The binder covers a largely helical surface of a DUF2867 domain-containing protein from Roseobacteraceae, where aliphatic and aromatic side chains lie among several arginines. It is a 76-residue minibinder with four helices. All structures are computed, and every effect reported here rests on a prediction of the interface, not a measurement.

Target sequence: MRQVEENGIPEGSLLQQFAERPGFHVDAFVAHVGFTPSLNDYIVAMFDSRVFRIERALLALAAFKPTFKEGVAALAAAESDRLASWKTVQRTEQELLMEVEKGRVRTWLMVEPAQGGASKLWFGSAVVPKPAQTGKAGGIGFVFRTLMGFHKLYSRVLLRAAIHGLKRVF

Starting binder sequence: EESVEELLENVDDEEDELRAAKLLFEAMRKKLSSMSEEDREEFIDEVGLGSSENFKKLLKAMEKVIEFLDEELDAR

Backbone model:
Amino acid sequence: MRQVEENGIPEGSLLQQFAERPGFHVDAFVAHVGFTPSLNDYIVAMFDSRVFRIERALLALAAFKPTFKEGVAALAAAESDRLASWKTVQRTEQELLMEVEKGRVRTWLMVEPAQGGASKLWFGSAVVPKPAQTGKAGGIGFVFRTLMGFHKLYSRVLLRAAIHGLKRVF
Amino acid sequence: EESVEELLENVDDEEDELRAAKLLFEAMRKKLSSMSEEDREEFIDEVGLGSSENFKKLLKAMEKVIEFLDEELDAR
């Protein structure tokens, strides 16, 4: 049985604000777990997972962003609004919405409590479209169009890694 | 070859997520390395890499990450 599935955007979520705007790309993935973590626990489990640490190592080897003064724990505890090039746009008790600085990608996490102490764990993304320019068409851009399949599979891998991290505690 | 989707359906431990990540990085590296000069230049511009030299550095970094994942998975 599949644990992580792509789904429609939850009504009332922070991600929904992008869902029907012209030119935006939006997707969301959900998994069901038999426990309800805090948003803090979920943030740590995802961004300090072994899978995500590999992505951080790739960026460091490529010299894209060598400074790592903000920690995952500080972001999770809302003591910092940044993680590397990502900045918190909005945070509630259940949701975190972040943007890449000067970029077009948004990342969203949500913990949705359910009956009996269970919950749904959400991970989603939005891409702000590029405006049309002389000699170039607008839209979500070449990178996202080309790598969309990889993005969606990676989203599922990341969410699963977070769940495995959470299961070690819960 | 085992697909990421197959790994995700049968995953019961952390190693299968790392195997999935390795397969994704391998596929992505192949995709990037096979780009035409025109597509490569567009990727460089959109990502903000600045130069073809930095594109090559990215491919080398991906290769090192894949090698690291191979070693981690073989240590088990």

The first design carries p.Glu38Lys in binder helix 3, where the glutamate has no lasting contact with the target. This variant is predicted to engage the target about as strongly as the starting binder, which remains the working design. The lysine also finds no partner, probably explaining why the charge reversal is tolerated.

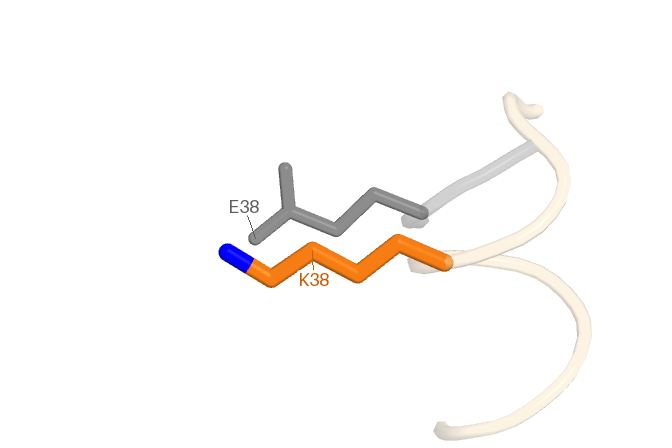
The p.Glu38Lys site, old side chain gray and new orange, with no target residue (blue in close-ups) near enough to draw. Dashes in these pictures mark polar contacts in a single prediction; a bond that most other predictions lack is treated as absent in the text.

In helix 4, p.Ala61Phe enlarges an alanine that rests against target Leu61 and Ala62. The prediction is a probable impairment, and alanine stays. No reliable pose emerges, so crowding by the ring is only a conjecture.

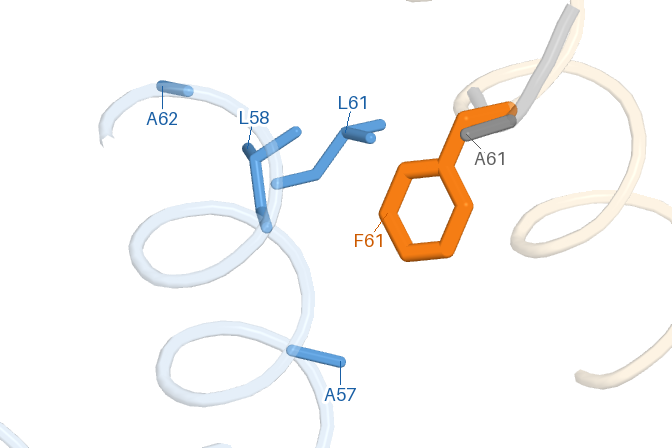
The p.Ala61Phe site with target Ala57, Leu58, Leu61 and Ala62.

The edit p.Leu24Ile alters a helix 2 leucine lying against target Leu153 and Tyr154. As a result, predicted affinity is neither gained nor lost, and the edit is dropped. Isoleucine keeps both partners and adds target Phe150, suggesting that either aliphatic shape fits.

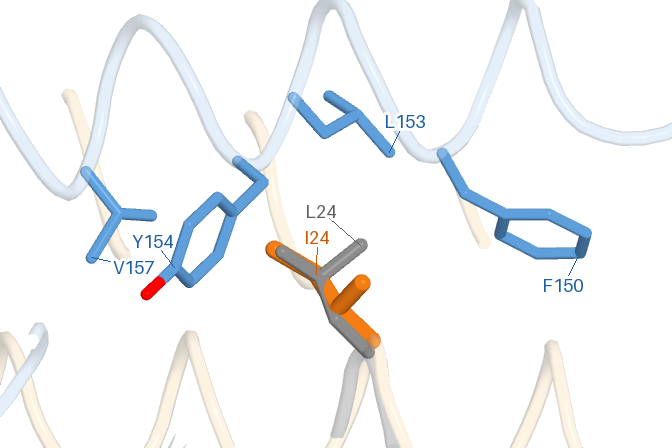
The p.Leu24Ile site with target Phe150, Leu153, Tyr154 and Val157.

In the loop after helix 2, p.Met35Phe replaces a methionine touching target Phe142. Under this edit the modelled interface becomes stronger, and Phe35 enters the working design. The ring contacts target Phe142 and Thr146, plausibly offering a broader, more rigid nonpolar surface, although binder Glu9 loses its salt bridge to target Arg2.

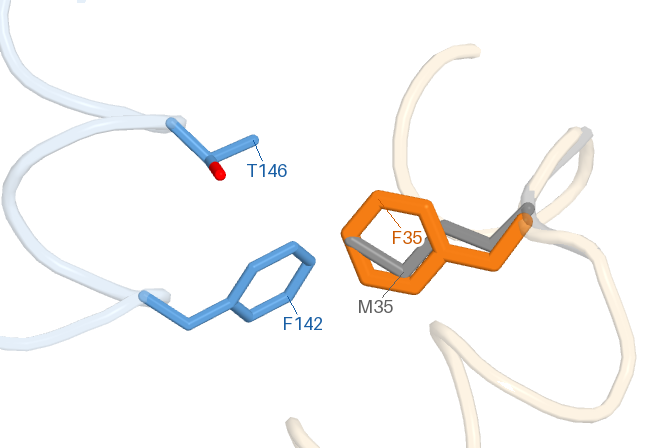
The p.Met35Phe site with target Phe142 and Thr146.

In helix 2, p.Glu17Ile replaces a glutamate that lies against target Arg160, Ala161 and His164, hydrogen bonding to that histidine and the alanine's backbone. The substitution greatly enhances predicted affinity and is carried forward. Isoleucine keeps all three neighbours without the hydrogen bonds, and binder Ala21 now meets target Val51. This patch probably favors nonpolar packing over a partly buried charge.

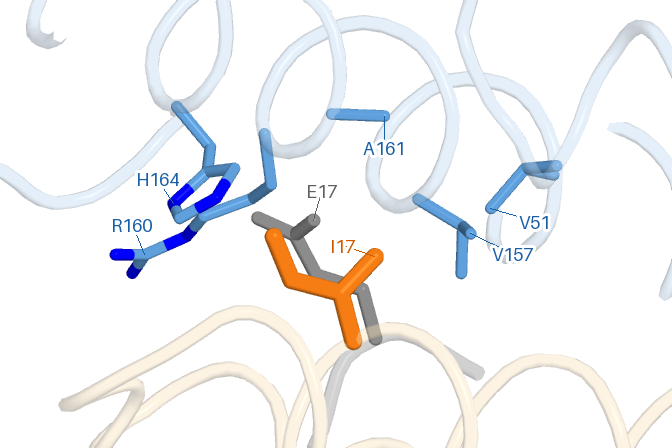
The p.Glu17Ile site with target Val51, Val157, Arg160, Ala161 and His164.

In helix 3, p.Glu46Ile replaces a glutamate that pairs with target Arg104, touches target Gly141 and Val143, and hydrogen bonds to the backbone of target Phe142 and Val143. If the binder takes on this edit, its engagement is expected to be enhanced, so Ile46 is kept. It packs against target Val143 and Phe144 and forms a backbone-to-backbone hydrogen bond with target Arg104, while binder Phe35 shifts onto target Val143. Nonpolar burial apparently outweighs the lost salt bridge.

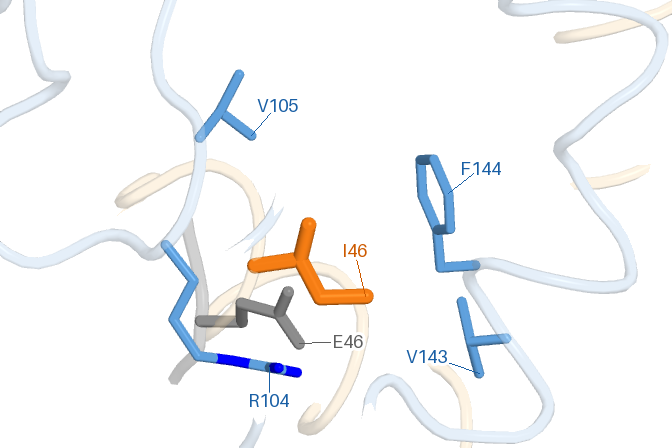
The p.Glu46Ile site with target Arg104, Val105, Val143 and Phe144, the old binder superposed on the new pose.

The adjacent p.Asp45Glu lengthens an acid that forms a salt bridge with target Arg104. This variant is predicted to engage the target as strongly as the working design and is set aside. Glutamate only grazes target Lys102, Gly103, Arg104 and Lys130, suggesting that the bridge contributes little.

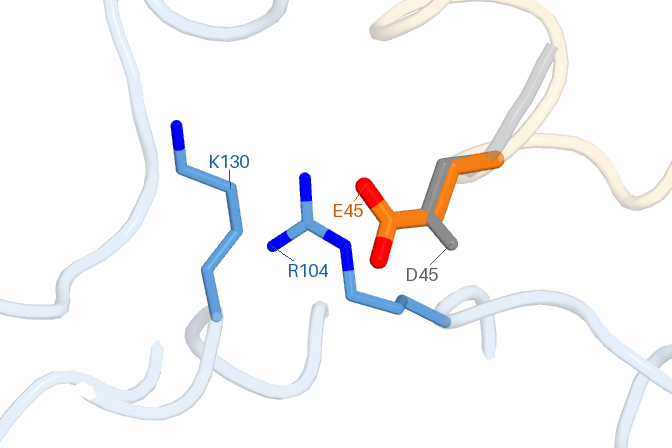
The p.Asp45Glu site with target Arg104 and Lys130.

The next design combines p.Ala27Phe and p.Leu32Trp in helix 2 with p.Val65Ser in helix 4. The alanine touches target Phe150, the leucine brushes target Leu147, and the valine rests on target Ile54 and Leu58. The computed verdict is a probable impairment, and none is kept. Phe27 still meets target Phe150, Trp32 has no stable partner, Ser65 scarcely reaches the valine's partners, and binder Lys31 and Phe35 lose contacts. Poorer nonpolar packing may be responsible, but no single edit can be blamed.

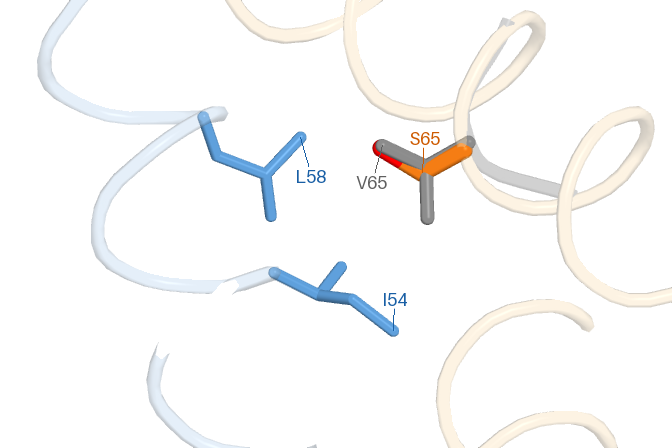
The p.Val65Ser site with target Ile54 and Leu58.

In the loop after helix 1, p.Val11Thr introduces a hydroxyl where valine leans on target Arg160. Predicted affinity is neither gained nor lost as a result, and valine stays. A backbone hydrogen bond to that arginine replaces the packing, perhaps an even trade.

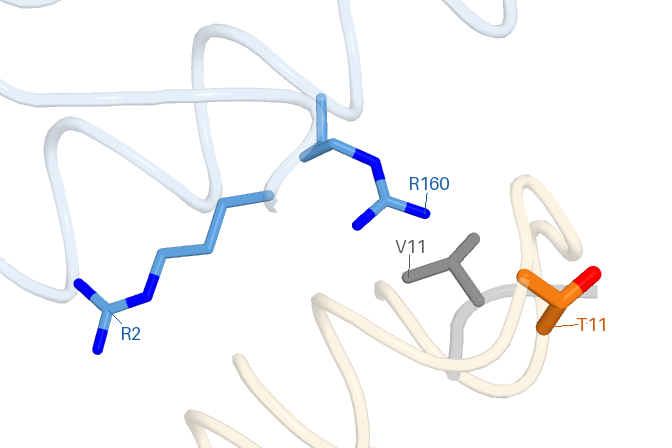
The p.Val11Thr site with target Arg2 and Arg160.

The edit p.Val11Ile enlarges the same valine beside target Arg160. Under it, the modelled interface becomes neither stronger nor weaker, and the working design stands. Isoleucine touches the same arginine, so the position seems to accept various beta-branched side chains.

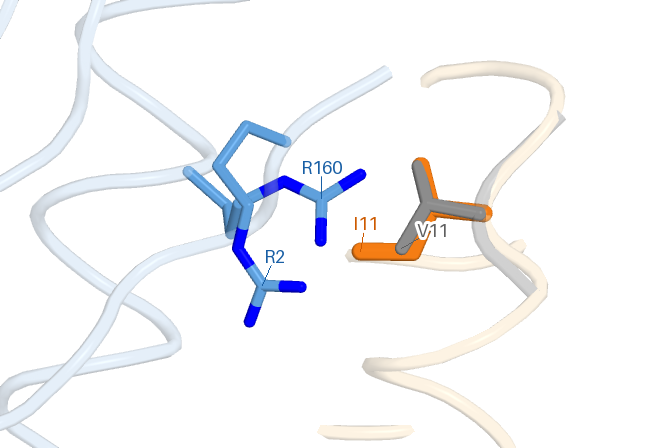
The p.Val11Ile site with target Arg2 and Arg160.

In helix 1, p.Leu8Phe replaces a leucine seated against target Arg156 and Val157. The substitution reduces predicted affinity and is discarded. Phenylalanine holds no persistent contact, suggesting that the flat ring cannot occupy the leucine's seat.

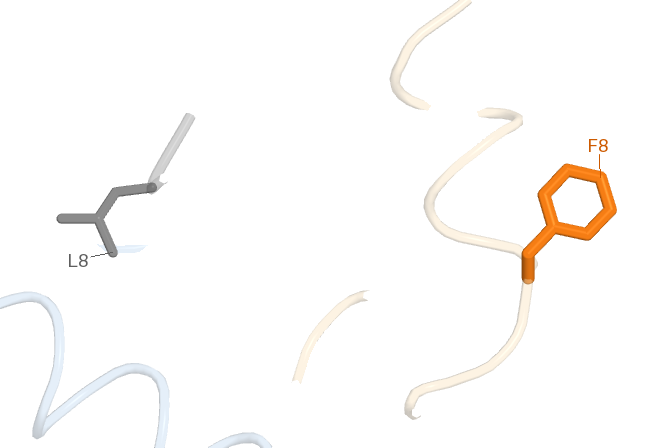
The p.Leu8Phe site, the old binder superposed on the new pose, with no target residue near enough to draw.

In helix 2, p.Ala21Arg places a long, charged side chain where alanine touches target Val51. If the binder takes it on, engagement is expected to be impaired, so it is left out. Arginine forms a salt bridge with target Glu55, hydrogen bonds to target Tyr154 and touches target Val157, but binder Ile17, Leu18 and Phe25 each lose packing. The new polar bonds probably fail to repay that disruption and the burial of a charge.

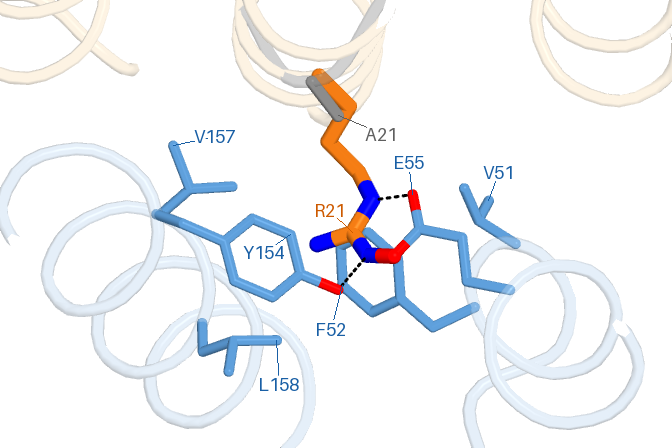
The p.Ala21Arg site with target Val51, Glu55, Tyr154 and Val157.

Further along helix 2, p.Met28Asn replaces a methionine spanning target Leu147 and Phe150. In the prediction, this variant engages the target as strongly as the working design, and it is not adopted. Asparagine retains only target Phe150, so the other contact appears dispensable.

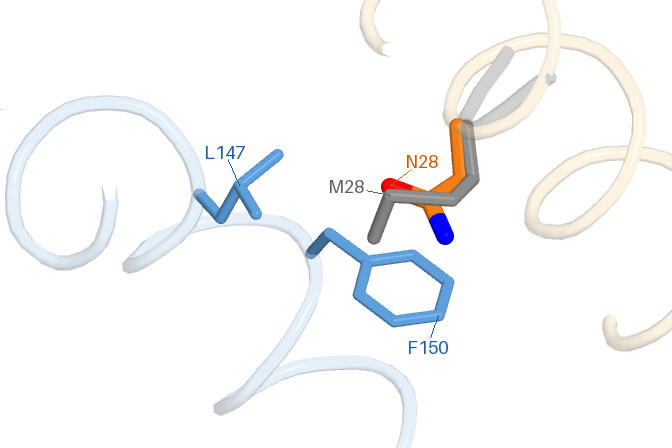
The p.Met28Asn site with target Leu147 and Phe150.

The edit p.Met28Val puts a short, branched residue in place of that methionine on target Leu147 and Phe150. The prediction is a probable wash, and methionine stays. Valine likewise keeps only target Phe150, while binder Lys31 picks up target Leu147, consistent with a permissive position.

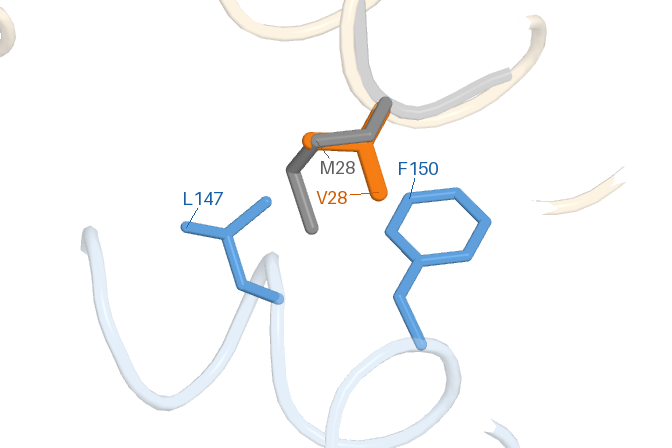
The p.Met28Val site with target Leu147 and Phe150.

Another design joins p.Asp12Glu in the first loop, p.Ala21Leu in helix 2 and p.Phe68Met in helix 4. Of the old residues, only the alanine has a steady partner, target Val51. As a result of these edits, predicted affinity is gained, and all three enter the working design. Leu21 reaches target Val51, Ile54, Tyr154 and Val157, Met68 meets target Ile54, and Glu12 stays free. Leucine plausibly fills a nonpolar hollow that suits arginine poorly, although its contribution is not isolated.

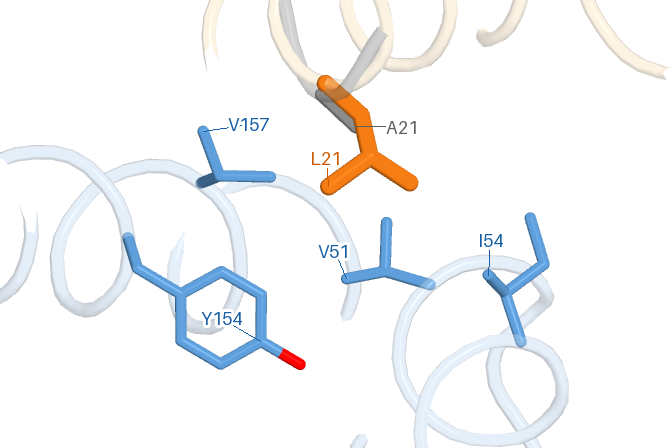
The p.Ala21Leu site with target Val51, Ile54, Tyr154 and Val157.

In helix 3, p.Val47Phe enlarges a valine that skims target Val100 and Gly103. Under this edit the computed interface becomes neither stronger nor weaker, and valine is retained. The ring settles against target Val105, and the contacts do not explain why this brings no gain.

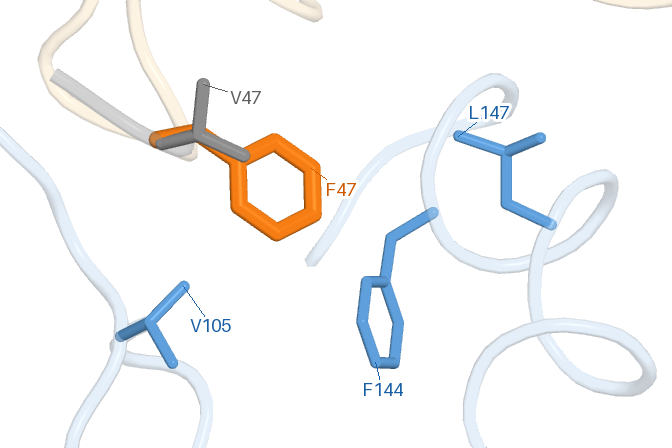
The p.Val47Phe site with target Val105, Phe144 and Leu147.

A further design combines p.Glu9Asp, p.Phe43Met and p.Leu69Asn, in helices 1, 3 and 4. The glutamate pairs with target Arg2, the phenylalanine rests on target Leu147, and the leucine grazes target Ile54. The predicted effect is a probable impairment, and all three are dropped. Asp9 bridges target Arg2 and Arg156, but Met43 only brushes target Val143 and Leu147. Asn69 hardly reaches target Arg50, whose salt bridge passes from binder Glu72 to Asp70. Lost nonpolar contact may outweigh the added charge pairing, though the edits cannot be separated.

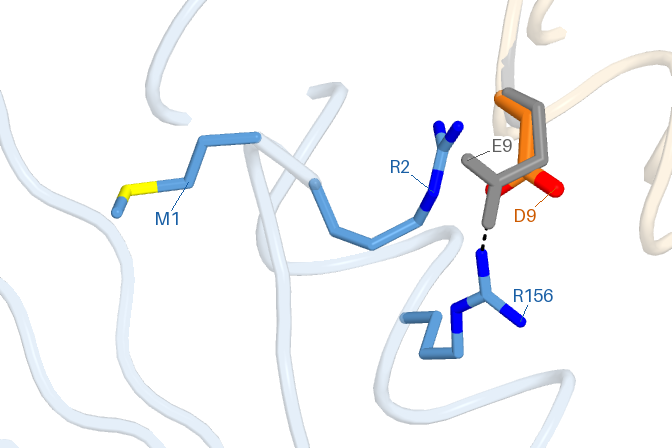
The p.Glu9Asp site with target Met1, Arg2 and Arg156.

The best design overall carries p.Asp12Glu, p.Glu17Ile, p.Ala21Leu, p.Met35Phe, p.Glu46Ile and p.Phe68Met. Its interface is modelled with confidence and is predicted to be far stronger than that of the starting binder.

Final binder sequence: EESVEELLENVEDEEDILRALKLLFEAMRKKLSSFSEEDREEFIDIVGLGSSENFKKLLKAMEKVIEMLDEELDAR

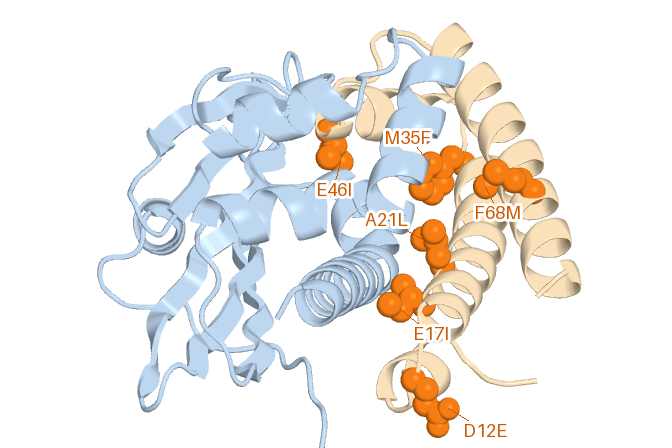
The whole final complex, target pale blue and binder pale orange, with side chains that differ from the start as orange spheres.

The predictions favor a binder that covers this target with well-fitted nonpolar side chains. The clearest cases are binder Ile17 against target Arg160, Ala161 and His164, Ile46 against target Val143 and Phe144, and Phe35 against target Val143 and Leu147. Both isoleucines outperform glutamate despite nearby target arginines. Binder Leu8 is worth preserving, while support for Leu21, Phe43, Val65 and Met68 comes only from combined edits. Binder positions 11, 24, 28, 38, 45 and 47 tolerate the replacements tried without benefit. The predictions disfavor phenylalanine at binder positions 8 and 61, arginine at 21 and, less certainly, polar residues at 65 and 69, where the binder faces target Ile54.